User: One arginine on the target is ringed by acidic side chains from the starting minibinder. The target is a pyruvate kinase C-terminal domain-containing protein from candidate division MSBL1.

Target: MNRKDLQKELTLFKEKGSVNTRACFEAVADRINDLGLQYVIVASTSGETGAKAVNFFKKHDVKIVVVSHQYGFKKDGEIEFQDRYRRRIENSDNASLVITPDLLTRVPKITRGKYGGYNPLDLVADTLRIFSQGMKVCIEFTIQAADAGKIPVNEEIVAVAGTSSGADTGIVLQGQHSHKLFQMDVKEIICMPRDK

Starting binder: SVLAELKEYEFQADEGELSAEEIIRILRRLLEIVDEYPDNARIVYLVEDIYFDLSDRYPFIEDEEVKRLFKELDQRIEEAEERNQ

The two are predicted to dock like this:
Amino acid sequence: MNRKDLQKELTLFKEKGSVNTRACFEAVADRINDLGLQYVIVASTSGETGAKAVNFFKKHDVKIVVVSHQYGFKKDGEIEFQDRYRRRIENSDNASLVITPDLLTRVPKITRGKYGGYNPLDLVADTLRIFSQGMKVCIEFTIQAADAGKIPVNEEIVAVAGTSSGADTGIVLQGQHSHKLFQMDVKEIICMPRDK
Amino acid sequence: SVLAELKEYEFQADEGELSAEEIIRILRRLLEIVDEYPDNARIVYLVEDIYFDLSDRYPFIEDEEVKRLFKELDQRIEEAEERNQ
Repeated sequence: MNRKDLQKELTLFKEKGSVNTRACFEAVADRINDLGLQYVIVASTSGETGAKAVNFFKKHDVKIVVVSHQYGFKKDGEIEFQDRYRRRIENSDNASLVITPDLLTRVPKITRGKYGGYNPLDLVADTLRIFSQGMKVCIEFTIQAADAGKIPVNEEIVAVAGTSSGADTGIVLQGQHSHKLFQMDVKEIICMPRDK
Repeated sequence: SVLAELKEYEFQADEGELSAEEIIRILRRLLEIVDEYPDNARIVYLVEDIYFDLSDRYPFIEDEEVKRLFKELDQRIEEAEERNQ
């Protein structure tokens, strides 16, 4: 075949949320293998999804970057990331952990509360949520991982995220630092929930 | 050996379609293993990996004993991991 177009199936989950985690990882692994990708970003608030990714991808030749939100999300000085899962991730030879503020929503929420009005980053976040909550997190956390120095920029990687917990959205994209937010290039949507 | 037995369960969780009865048998055995070796971090983590594989592969299973055993096993794994801190 001489066509340069890529044709690939998009998996649409009947339900959103963590029930899709295994199927999402399997769909992502197919793309990693086909494209020879070396990095997987995995969003994980409690760390459970991150620990599951370390287990699932241990037989794949990839680096797993688990990304979570900052201390103080719910209560000052505390984090929702559980020690049991942190130890699993940090003890893995092929995984690392990034804990940073939520790029699109943390500071915009504070400025909106103090000054009122409308914050343009809320529009960005809400637009991404049209695809899924996982899509918003995939975009957001890729930049957070890049700014933490844990993934290369200008290179194709995979990002995986979900709704509330687990995984239900996977994409291939070119990683970028935060100052190039709008130069991010989503190459593939591997899977997402059909109903949001 | 226990490690060989756990490797077999890992294979079964990855490859075939397991019945509720087969899942129950595996989960009950995993509970025995984590109760017998709670201080062995390597064994506890292998049990947790098999638990992840089963619970993620069968998220819609309706069998009430399977559901109960998933919850019980997660609790016992967490308790064992806390002991190994």

What surrounds that arginine?

Model: Target R84 belongs to a largely helical, basic surface that includes R22, K52, K58 and R88. The structures and binding outcomes here all come from prediction rather than measurement. Each step makes replacements in the template, the best binder so far.

User: Binder Y45, in helix 3, grazes target R88. Does Y45F outperform the template?

Model: No, it is predicted to underperform, with no reliable placement on the target. The lost hydroxyl may matter, though so faint a contact explains little.

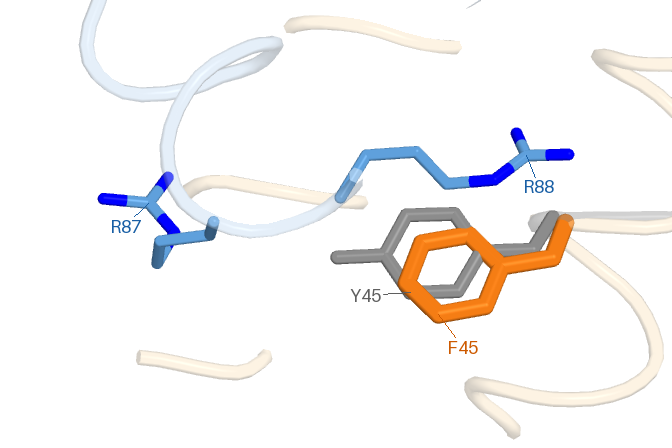
Y45F beside target R87 and R88, with the old side chain gray, the new one orange and target residues blue. Dashes in these pictures mark polar contacts in a single prediction; only those that persist from model to model count as bonds in the text.

User: Binder F52, in helix 3, rests against target A51 and K52. Does F52E affect binding?

Model: It seems to: predicted binding weakens. The pose is uncertain, but a carboxylate probably substitutes poorly for a ring lying on nonpolar atoms.

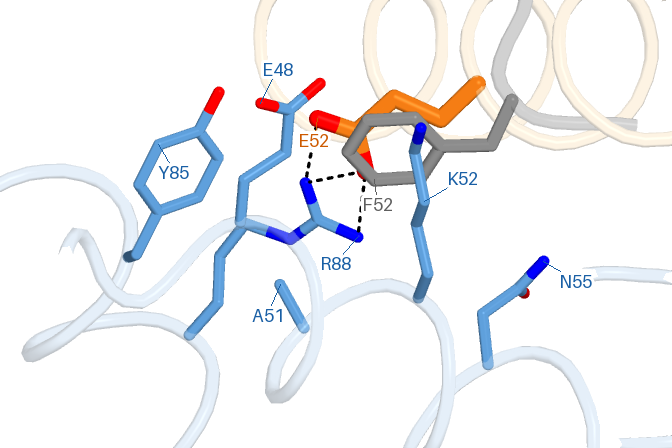
F52E with target A51, K52 and neighbors.

User: Binder E78, in helix 4, lies against target R84 and forms a salt bridge with it. Is binding lower or higher after E78D?

Model: Lower, by prediction, and no dependable pose emerges. Aspartate keeps the charge but may be too short.

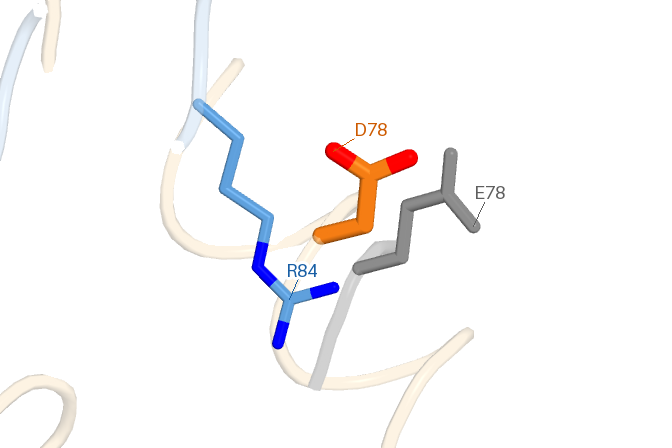
E78D beside target R84.

User: Binder D56, in helix 3, touches target K52 and pairs with its charge. Does D56M lose or gain affinity?

Model: It gains a great deal of predicted affinity and becomes the template. M56 nestles among target T21, R22, F25 and K52. Binder R57 now leans on target R22, while binder D53 loses its bridge to that arginine. Filling this partly nonpolar pocket apparently outweighs the lost charge pairs.

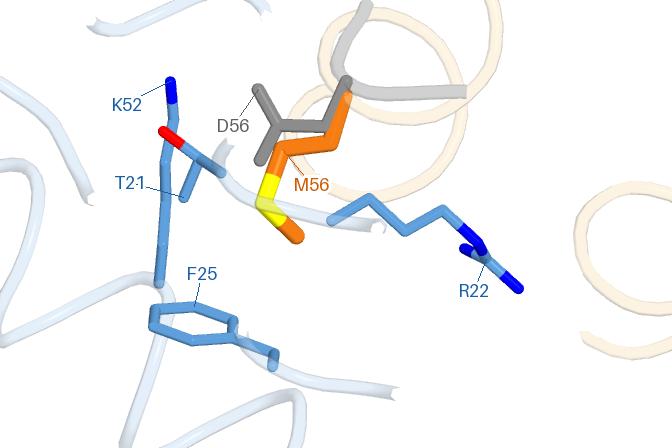
D56M among target T21, R22, F25 and K52.

User: Does F52W, changing the binder ring on target A51 and K52, outperform the template?

Model: No, it is predicted to do far worse, without a convincing pose. The indole may be too bulky here.

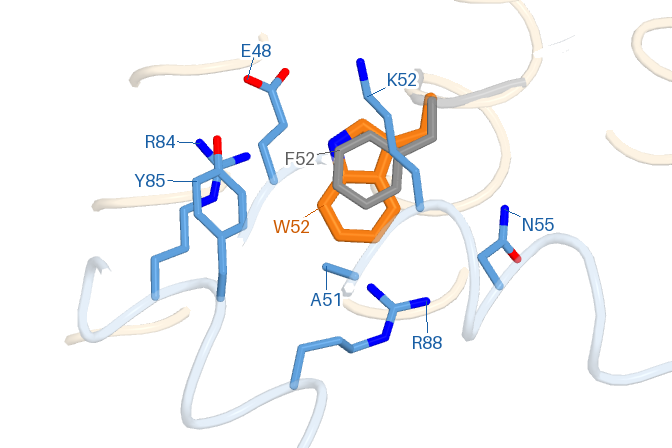
F52W with target A51, K52 and neighbors.

User: Binder E10, in helix 1, bridges to target K58, and binder S55, in helix 3, skims target K52. Does E10H with S55L affect binding?

Model: It seems to: modelled binding weakens sharply. H10 only brushes target N55 and K58, and L55 hardly reaches target E48 and K52. A salt bridge appears to be traded for little packing, though either replacement could be responsible.

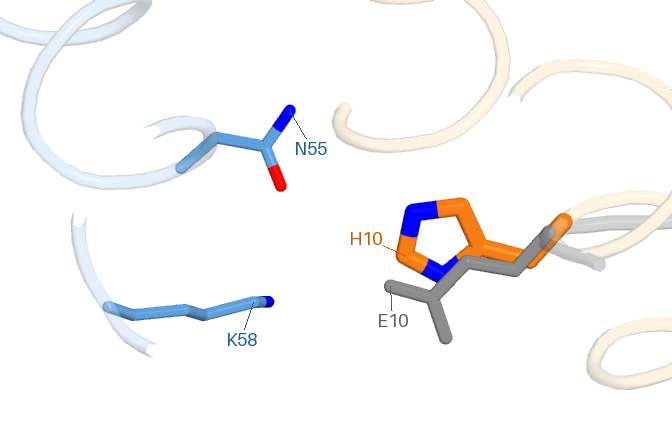
E10H near target N55 and K58.

User: Binder M56 sits among target T21, R22, F25 and K52. Is binding lower or higher after M56P?

Model: Much lower in the prediction, with no trustworthy pose. Proline lacks a backbone amide hydrogen, so it probably disturbs helix 3 besides underfilling the pocket.

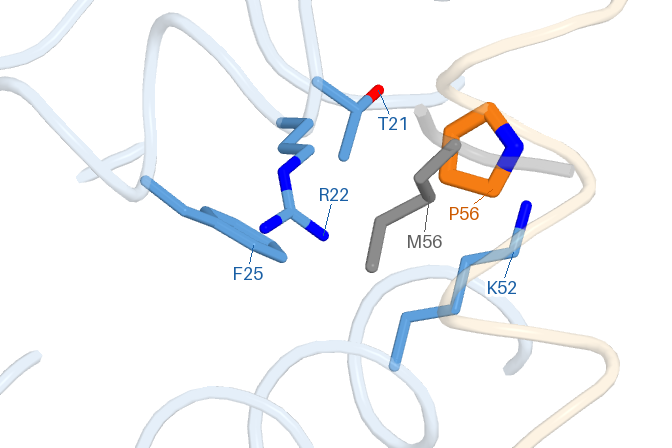
M56P laid onto the earlier design's pose, with target T21, R22, F25 and K52.

User: Next to M56 in that pocket, binder R57 presses against the like-charged target R22. Does M56I with R57M lose or gain affinity?

Model: It loses much of its predicted affinity and cannot be placed reliably. Branched isoleucine may fit less well than flexible methionine, but this step doesn't separate the replacements.

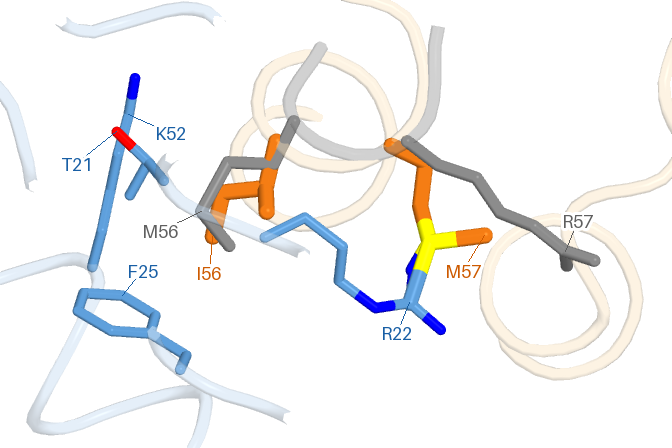
M56I and R57M with target T21, R22, F25 and K52.

User: Binder D49, in helix 3, touches target N55 and bridges to K58 and R88. Does D49Y outperform the template?

Model: No, it is computed to fall far behind, with its pose unresolved. A large neutral ring presumably cannot replace a small acid between positive charges.

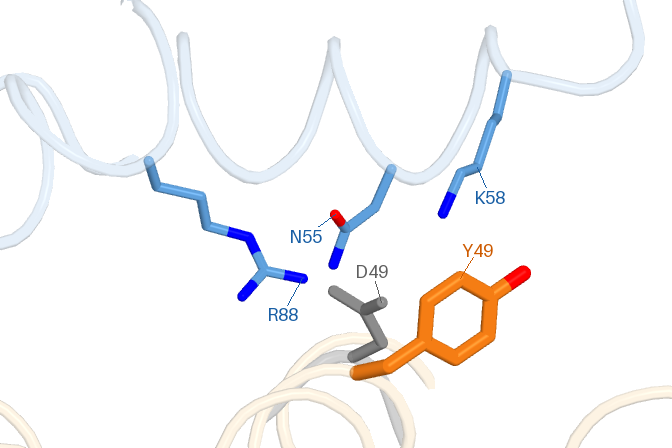
D49Y with target N55, K58 and R88.

User: Binder D74 and E78, in helix 4, both bridge to target R84. Does D74M with E78Y affect binding?

Model: It seems to: predicted binding weakens greatly. Y78 lies against target R84, M74 scarcely meets it, and binder E48 also loses its bridge there. Packing seems a poor substitute for the acidic cluster.

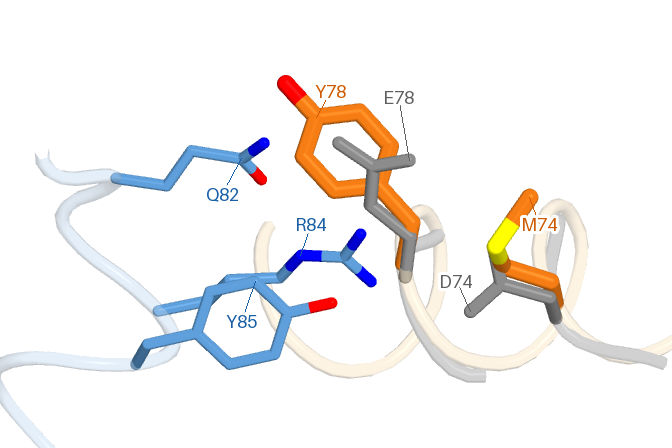
D74M and E78Y with target Q82, R84 and Y85.

User: Binder F60, in the loop after helix 3, rests on target V19. Is binding lower or higher after F60K?

Model: Higher, by prediction, so this becomes the template. K60 keeps the V19 contact and adds a salt bridge to target E15, while binder F52 gains contact with target Y85. Lysine likely suits the spot by offering both a hydrocarbon stem and a charged tip.

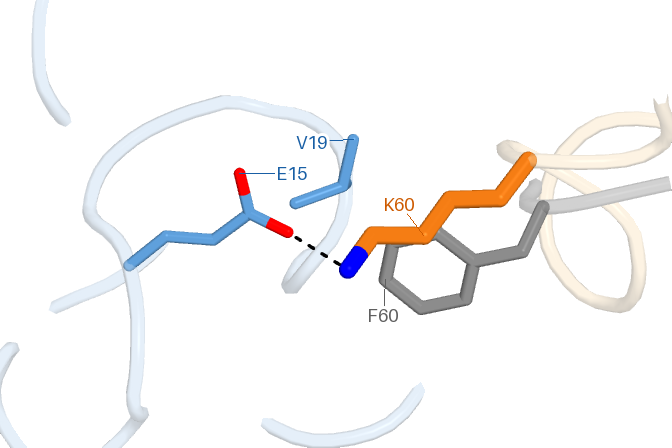
F60K with target E15 and V19.

User: In helix 3, binder E48 bridges to target R84 and R88, and binder D53 hydrogen-bonds to target N55. Does E48D with D53Q lose or gain affinity?

Model: It loses heavily in predicted affinity. D48 keeps its bridges, but Q53 only grazes target N55. Binder D49 swaps packing for a hydrogen bond to N55, and binder F52 picks up target N55 and R88. Binder M56 loses target T21, and binder E78 its bridge to target R84. These scattered adjustments may add up to a poorer fit, with neither replacement singled out.

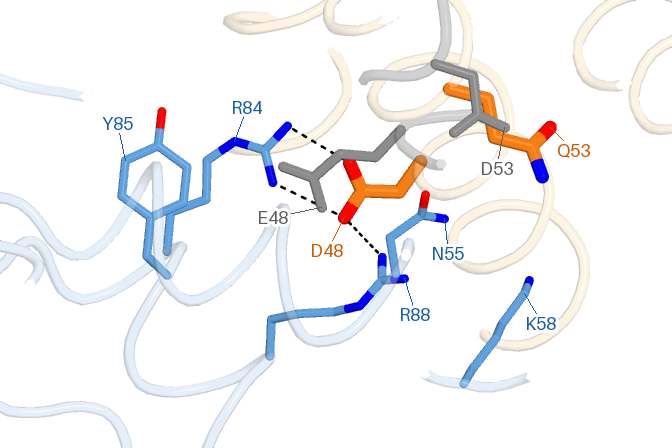
E48D and D53Q with target N55, K58, R84, Y85 and R88.

User: Binder E48 pairs with target R84 and R88, while binder M56 occupies the pocket by target F25. Does E48L with M56H outperform the template?

Model: No, it is expected to do far worse, and its placement is unclear. Leucine cannot form salt bridges, and histidine is more rigid and polar than methionine, so either could hurt.

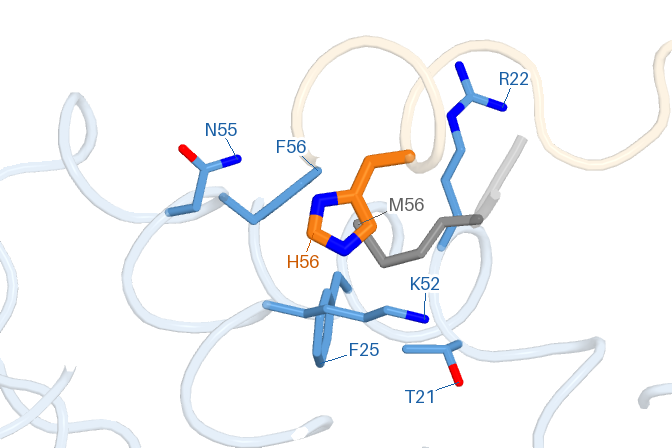
M56H with target T21, R22, F25, K52 and neighbors.

User: Binder Q85, at the chain's end, leans on target R87. Does Q85I affect binding?

Model: It doesn't appear to: predicted binding is about the same, and the template stays. I85 also lies against target R87, suggesting that this contact doesn't need the amide.

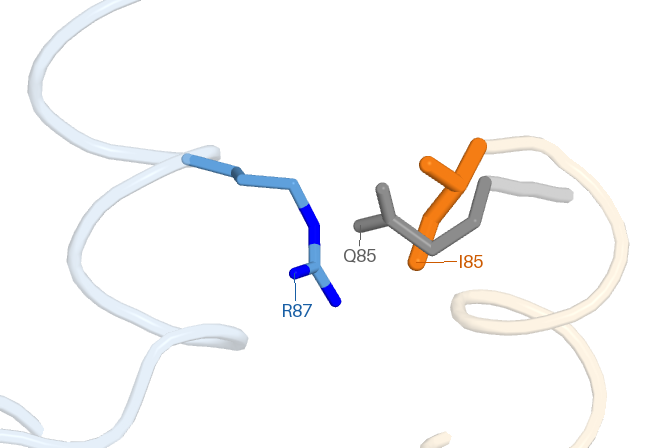
Q85I beside target R87.

User: Binder R57 contacts target R22, and binder P59, in the loop, contacts target V19. Is binding lower or higher after R57K with P59V?

Model: Higher in the prediction, and both are carried forward. K57 and V59 keep the same partners, with like charges still close, while binder E81 now also lies against target R84. These contacts don't clearly explain the gain or show which replacement supplies it.

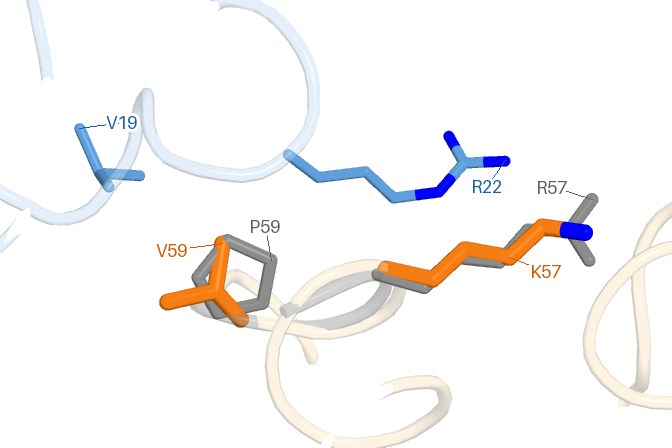
R57K and P59V with target V19 and R22.

User: Binder F52 touches target A51, K52 and Y85, and binder E78 bridges to target R84. Does F52Y with E78R lose or gain affinity?

Model: It loses a great deal of predicted affinity. The binder shifts, Y52 meets target A51, K52 and N55, and binder M56 loses target T21. R78 puts a positive charge near target R84, so repulsion is plausible, though the added hydroxyl may contribute.

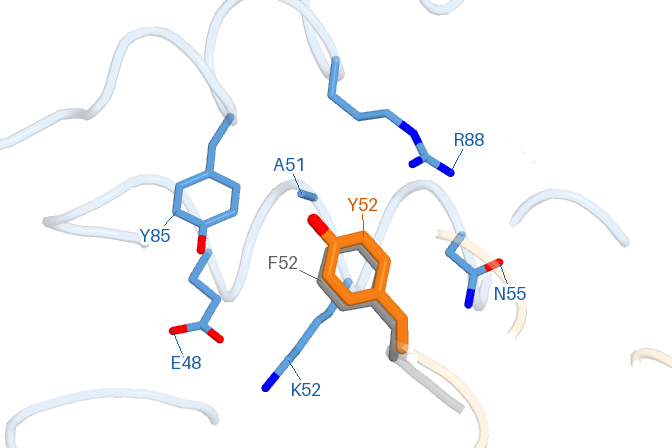
F52Y with target A51, K52, N55, Y85 and neighbors.

User: Which design comes out best?

Model: The one carrying D56M, R57K, P59V and F60K, which is predicted to bind far better than the start, with a confidently modelled interface.

Final binder: SVLAELKEYEFQADEGELSAEEIIRILRRLLEIVDEYPDNARIVYLVEDIYFDLSMKYVKIEDEEVKRLFKELDQRIEEAEERNQ

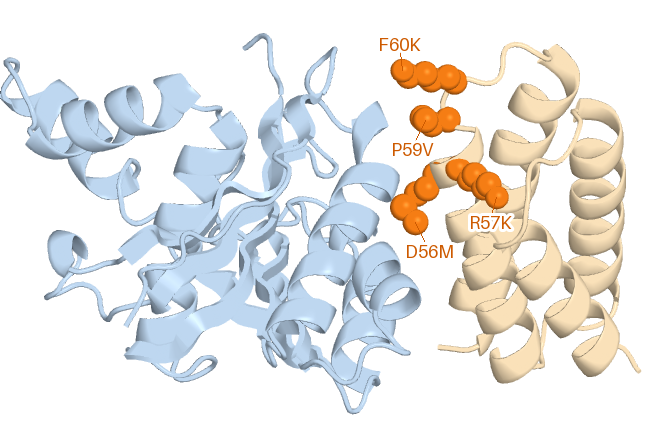
The final complex, target pale blue and binder pale orange, with side chains that differ from the start as orange spheres.

User: What does this target want from a binder?

Model: The predictions favor acids facing its basic surface: binder E48, D74, E78 and E81 around target R84, with binder D49 between target K58 and R88, and binder E10 also reaching K58. Length seems to count, since glutamate beats aspartate at binder position 78.

For packing, they favor phenylalanine at binder position 52 and methionine at 56, in the pocket by target F25. In the binder's loop, lysine at 60 serves both target V19 and E15. Binder K57 and V59 are supported only as a pair, and position 85 accepts glutamine or isoleucine.

They argue against removing the binder's Y45 hydroxyl, putting glutamate or tryptophan at 52, placing proline at 56, or trading the acids that face target K58, R84 and R88 for neutral or positive side chains.